Engineer: How does a binder cover exposed hydrophobic side chains while satisfying the charges and backbone groups between them? That is the problem at this site on a Bacillaceae transposase IS204/IS1001/IS1096/IS1165 zinc-finger domain-containing protein.

The target is: MYCHYINKLLNIPEIHVNDMTFDDREDVVYFQVEPVQFVQACPCCGSPYVKRNGTPYKRQVRHLPLMEWRTILLVPSINMTCMDCDAHFVWQYDFVKPKKQYTQAFQEKLIQQGLGTTIQAMASFQSVPYATAERYYKRGLAIQSNNKHTGNVYSGCYGA

The starting minibinder, of 66 residues, is: QRRRERREEFLAQIYDEDGRRVNIYKYEIDDEVLIVYKFYDKDTGKFVEIQIRNPKGELLERVRIQ

This is the structural model for those sequences.
Amino acid sequence: MYCHYINKLLNIPEIHVNDMTFDDREDVVYFQVEPVQFVQACPCCGSPYVKRNGTPYKRQVRHLPLMEWRTILLVPSINMTCMDCDAHFVWQYDFVKPKKQYTQAFQEKLIQQGLGTTIQAMASFQSVPYATAERYYKRGLAIQSNNKHTGNVYSGCYGA
Amino acid sequence: QRRRERREEFLAQIYDEDGRRVNIYKYEIDDEVLIVYKFYDKDTGKFVEIQIRNPKGELLERVRIQ
């Protein structure tokens, strides 16, 4: 499947799409994705000498809607072993943090929308549970409150 | 530092020569603009095809349901 422009619509440069599957019943599209990079350095010792182990489990991760579909990425949980320090770890993505079910971009969208609407409307528009919408609504209020206080509050740097 | 942005805008709903409903979206991704056409079957109303075009109307990519 030729997916170059579909990849661009997802706007996640660290992955590419291998396959699309549509679920007519739920107005959802599933994208099978893989990282564009072949290796990732060990988080424990920094070594680039790592290998992938076994068959990856696929995480379901909500992303920004696409053409009014709910977009679910099937993101591989790639187990790796460091050949220098023998650590076992899982591929770390920037676009979605460990144990999160929403991409960073989708979380930011929910936070932004919560600033301009009610929790109930947000939950309905984005097809997320009310408790989820409530969390992002409250997070948006906290960010807005911090912006009102932020003048030159943070000017230090660590180390040096 | 600067985050990559994706902006989606619904432009129009039209019907093609075969009677299929077509929803048209504009995407702005950094400096690139894409016009996306989402086609629905005239009889069932279910999704059948996506066409991605540049602003000049040239077809860049087509995805059909299998």

Analyst: All structures and effects on binding here are computed, not measured.

Engineer: What about the binder edits Y to F at position 27 and I to A at position 65?

Analyst: The modelled interface improves, making this the running best. F27 loses a hydrogen bond to the target's M67 backbone but still covers L9, L66 and M67, while A65 nearly releases target F22. These losses don't explain the gain.

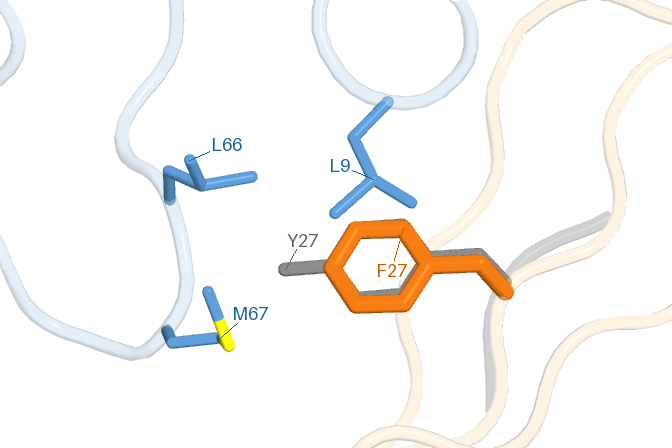
Y to F at position 27, old side chain gray and new orange, beside target L9, L66 and M67 in blue. Dashes in these pictures mark polar contacts in a single prediction; the description keeps to bonds found in a majority of the models.

Engineer: F to I at position 47, with R to F at position 64?

Analyst: The modelled interface deteriorates. Loop residue I47 still meets target F22 and W69, perhaps fitting those rings less well than phenylalanine. Position 64 stays peripheral.

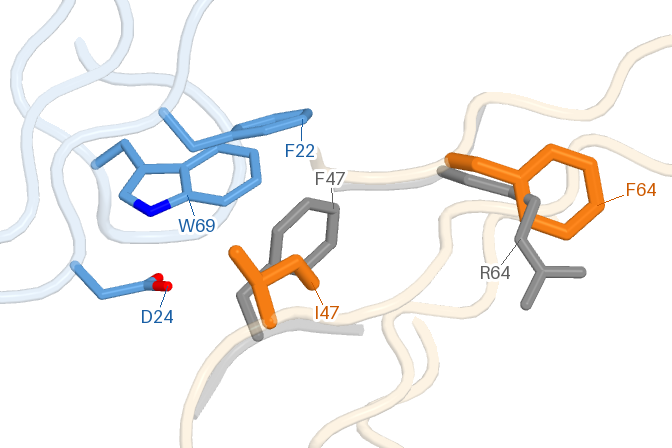
F to I at position 47 and R to F at position 64, with target F22, D24 and W69.

Engineer: Y to K at position 25, and L to E at position 34?

Analyst: The modelled interface deteriorates sharply, leaving no reliable pose. Charges replace side chains that cover target M67 and Y5, and may be costly to bury.

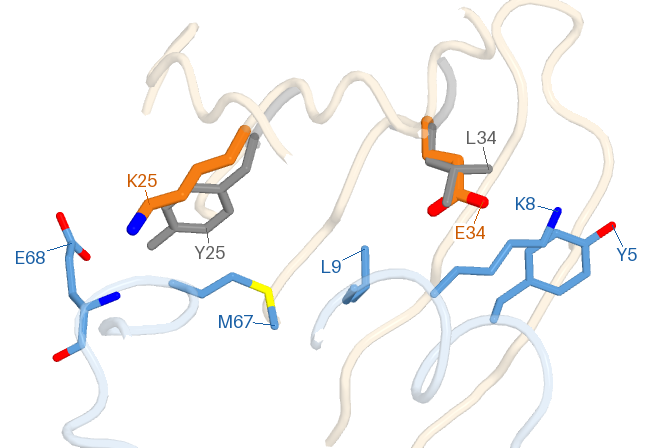
Y to K at position 25 and L to E at position 34, overlaid on the earlier pose near target Y5 and M67.

Engineer: R to H at position 3, E to T at position 5, and V to S at position 48?

Analyst: The modelled interface is about unchanged, so none carries forward. T5 gains a backbone hydrogen bond to target N11; the other positions make no stable contact.

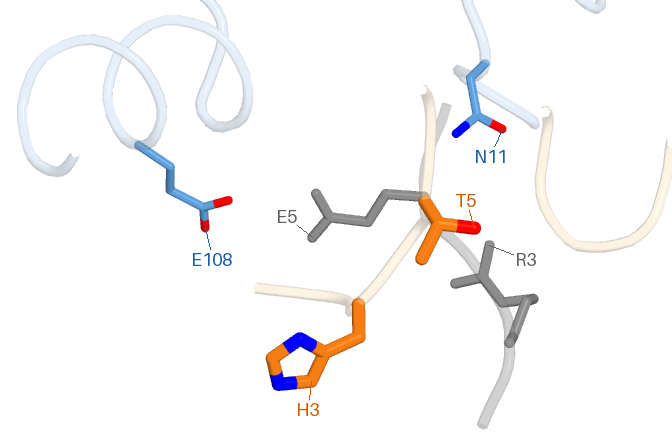
E to T at position 5 and R to H at position 3, with target N11 and E108.

Engineer: Y to H at position 25, plus F to M at position 27?

Analyst: Here the modelled interface deteriorates greatly. On the second strand, H25 loses the hydrogen bond to target E68, and M27 reaches target L9 but no longer L66 or M67. Either loss could contribute.

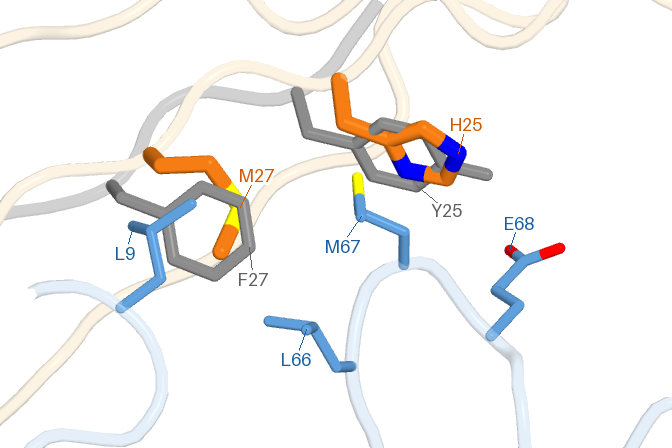
Y to H at position 25 and F to M at position 27, with target L9, M67 and E68.

Engineer: Y to R at position 25, and V to W at position 36?

Analyst: The modelled interface deteriorates severely, with no dependable pose. V36 sits against target L9 and M67, where tryptophan may not fit, though losing binder Y25 could also matter.

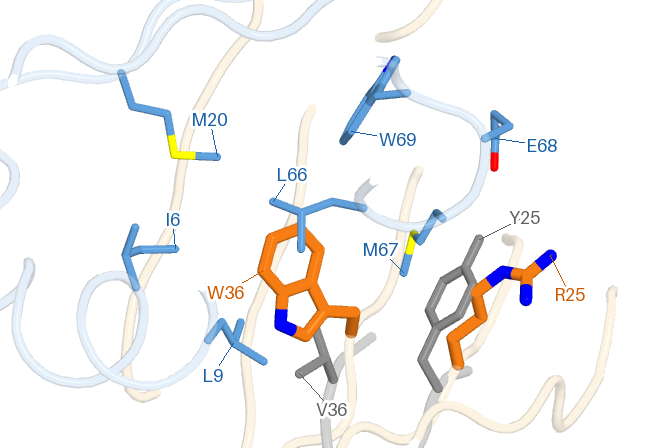
Y to R at position 25 and V to W at position 36, with target L9, M67 and E68.

Engineer: L to M at position 34, with I to A at position 50?

Analyst: That pair makes the modelled interface deteriorate. M34 keeps target Y5 and adds L9, but A50 gives up target W69 and most contact with M67, probably leaving a hollow.

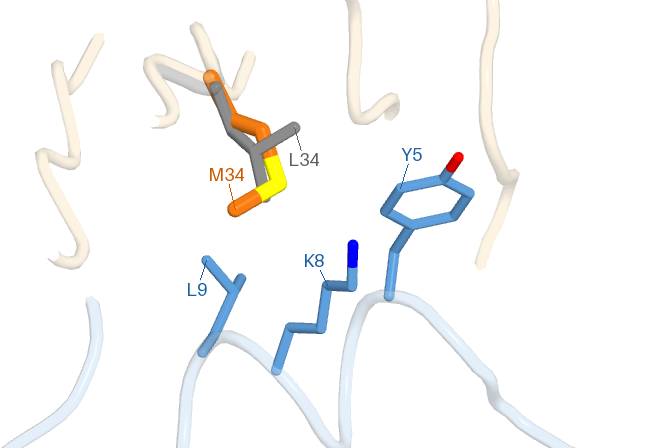
L to M at position 34, with target Y5, K8 and L9.

Engineer: Y to R at position 25, and K to W at position 38?

Analyst: The modelled interface deteriorates. W38 touches more hydrophobic residues but loses lysine's hydrogen bond to the target's M67 backbone, and R25 loses the bond to target E68. Extra coverage apparently cannot compensate.

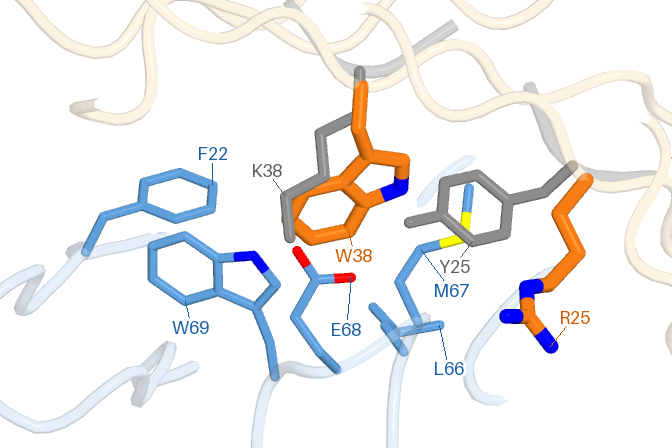
Y to R at position 25 and K to W at position 38, with target F22, M67 and W69.

Engineer: E to Q at position 8, F to V at position 27, and I to V at position 50?

Analyst: Together they make the modelled interface deteriorate. Q8 adds a hydrogen bond to the target's P65 backbone, but both valines fall short of target M67, which may leave it poorly covered.

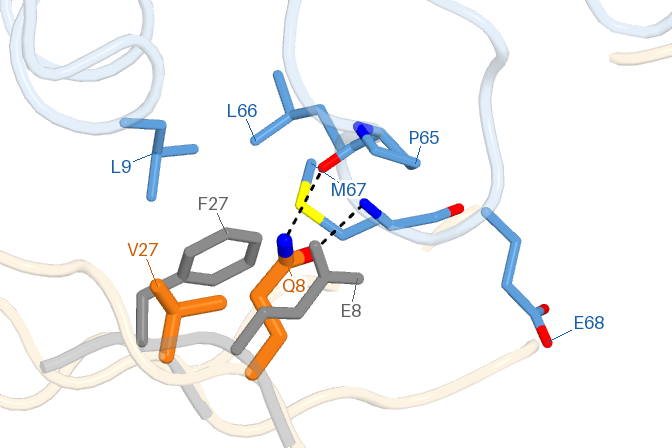
E to Q at position 8 and F to V at position 27, with target L9, P65 and M67.

Engineer: K to E at position 38, and E to M at position 61?

Analyst: The modelled interface deteriorates steeply. E38 loses the bond to the target's M67 backbone and lies near target E68, suggesting repulsion. M61 stays in contact but drops the hydrogen bonds to the backbone of target H4, Y5 and I6.

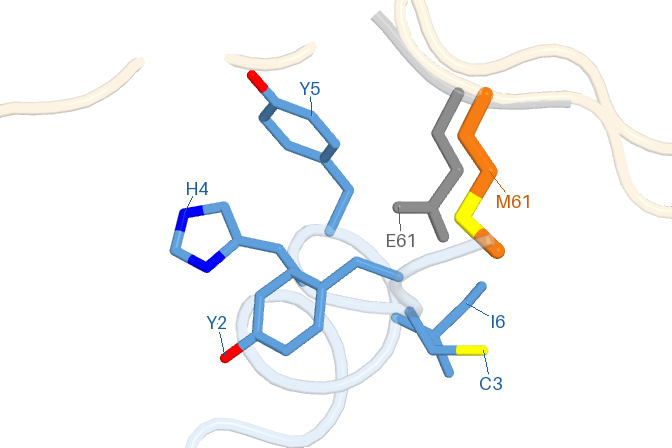
E to M at position 61, with target C3, H4, Y5 and I6.

Engineer: R to V at position 6, with E to V at position 61?

Analyst: The modelled interface holds about level, and the running best stays. Both positions lose their hydrogen bonds to the target backbone, though V6 touches target N11 and V61 meets target Y2 and Y5. New bonds from binder N23 and Y25 may compensate.

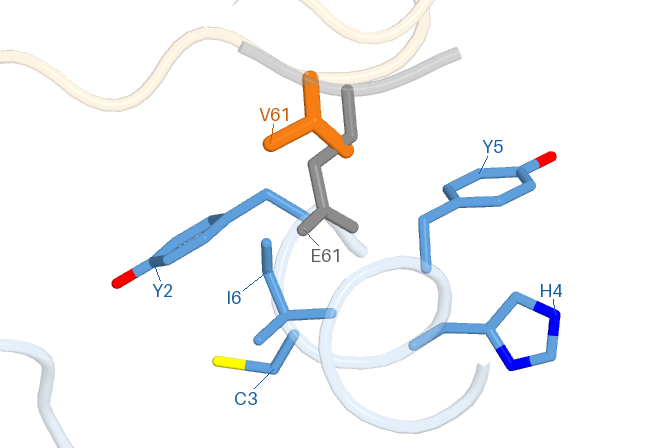
E to V at position 61, with target Y2 and Y5.

Engineer: F to A at position 27, and E to I at position 32?

Analyst: Little changes in the modelled interface, and neither is kept. A27 only grazes target L9 and M67, while I32 touches target K8 without the salt bridge. The contacts don't explain this tolerance, but neither ring nor bridge seems indispensable.

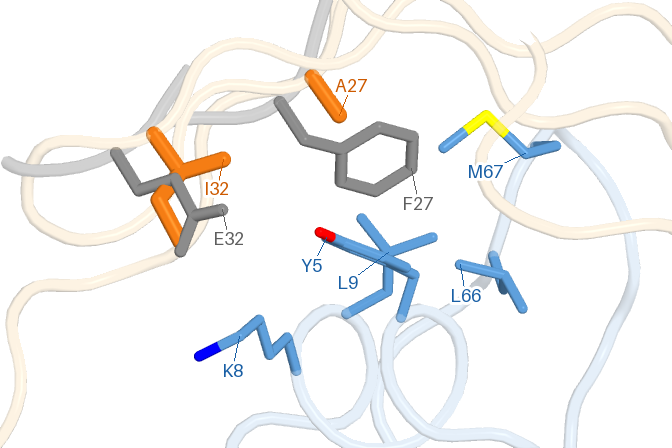
F to A at position 27 and E to I at position 32, with target K8, L9 and M67.

Engineer: E to R at position 32, plus F to I at position 47?

Analyst: The modelled interface deteriorates greatly. R32 replaces the salt bridge to target K8 with likely repulsion. I47 still meets target F22 and W69, but it appears in an earlier losing design and may share the blame.

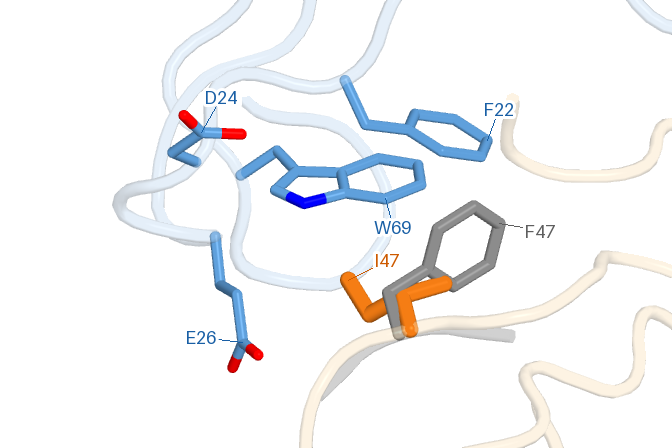
F to I at position 47, with target F22 and W69.

Engineer: N to L at position 23, and V to R at position 36?

Analyst: The modelled interface deteriorates so far that the pose is uncertain. N23 only brushes target E68, so the likelier cause is a bulky charge replacing valine against target L9 and M67.

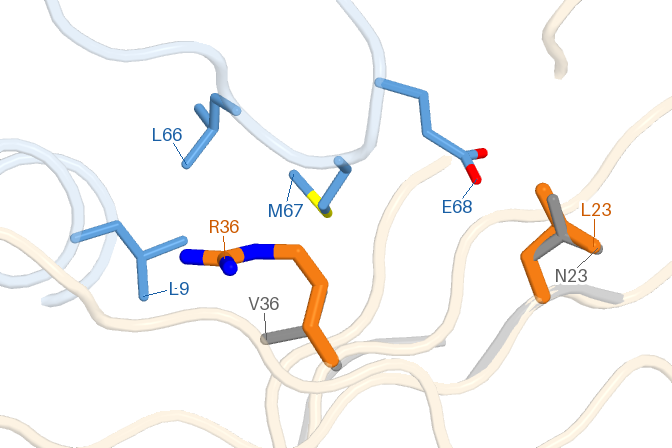
N to L at position 23 and V to R at position 36, overlaid on the earlier pose near target L9, M67 and E68.

Engineer: F to Y at position 27, with A to S at position 65?

Analyst: The modelled interface stays much the same, so the running best stands. Y27 restores the hydrogen bond to the target's M67 backbone without evident benefit, and S65 remains marginal beside target F22.

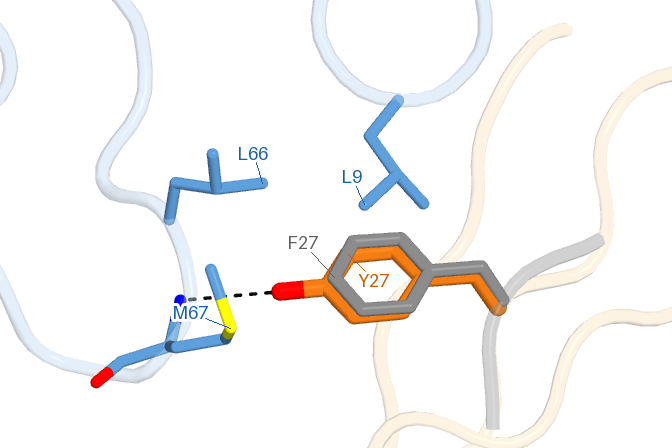
F to Y at position 27, with target L9, L66 and M67.

Engineer: R to N at position 2, E to T at position 5, and F to I at position 39?

Analyst: The modelled interface improves, and all three join the running best. T5 gains a backbone hydrogen bond to target N11, but it does so in an earlier neutral design too. Positions 2 and 39 make no lasting target contact, so the cause is unclear.

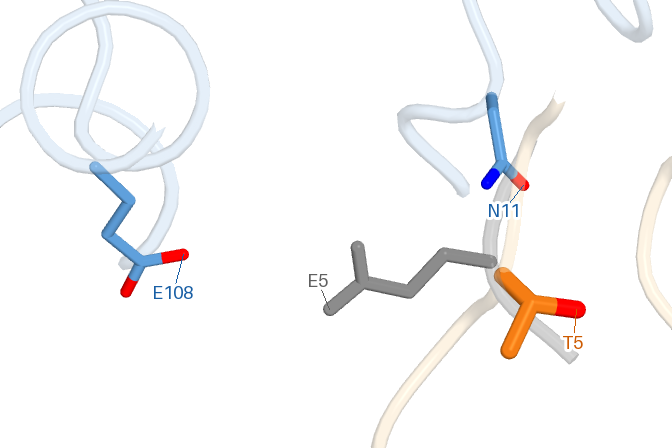
E to T at position 5, with target N11 and E108.

Engineer: D to N at position 30, and D to G at position 31?

Analyst: With these the modelled interface improves, and both are kept. N30 hydrogen-bonds to target N11, which aspartate only skims. G31 has no steady contact but may help the loop turn.

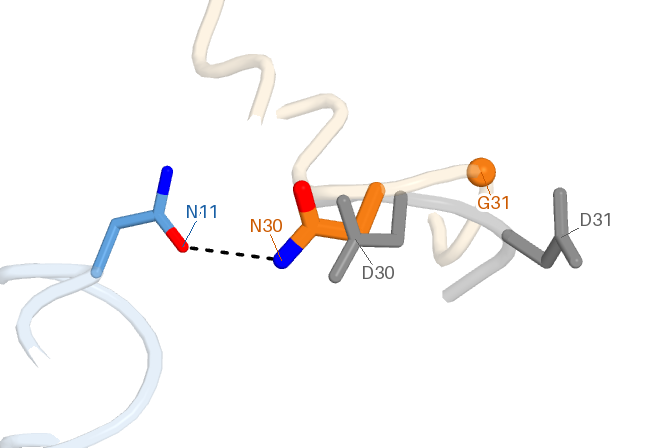
D to N at position 30 and D to G at position 31, with target N11.

Engineer: Which design is best overall?

Analyst: That one, carrying N2, T5, F27, N30, G31, I39 and A65. Its modelled interface improves greatly over the start and is confidently predicted.

Its sequence is: QNRRTRREEFLAQIYDEDGRRVNIYKFEINGEVLIVYKIYDKDTGKFVEIQIRNPKGELLERVRAQ

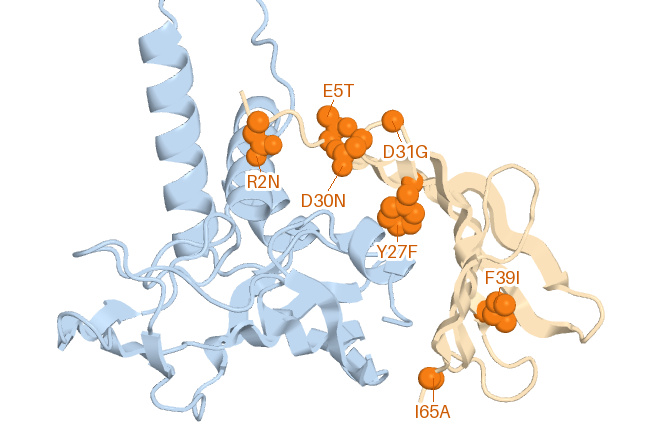
The final complex, target pale blue and binder pale orange, with changed side chains as orange spheres.

Engineer: What does this target want from a binder?

Analyst: The predictions favor a hydrophobic sheet face. Binder F27 and compact V36 cover target L9 and M67; aromatic F47 and aliphatic I50 meet target W69; L34, I52 and L60 surround target Y5; and V63 reaches target I6, M20 and F22.

Around it they favor polar partners: binder Y25 for target E68, E8 and K38 for the target's M67 backbone, and loop hydrogen bonds from R4, T5 and N30 to target N11. Positions 6, 27, 32 and 61 tolerate some substitutions.

Because edits come in groups, individual blame is inferred. Still, the predictions argue against replacing binder Y25 or F47, shrinking I50, putting bulk at position 36 or charge at 34 or 36, and placing like charges beside target K8 or E68.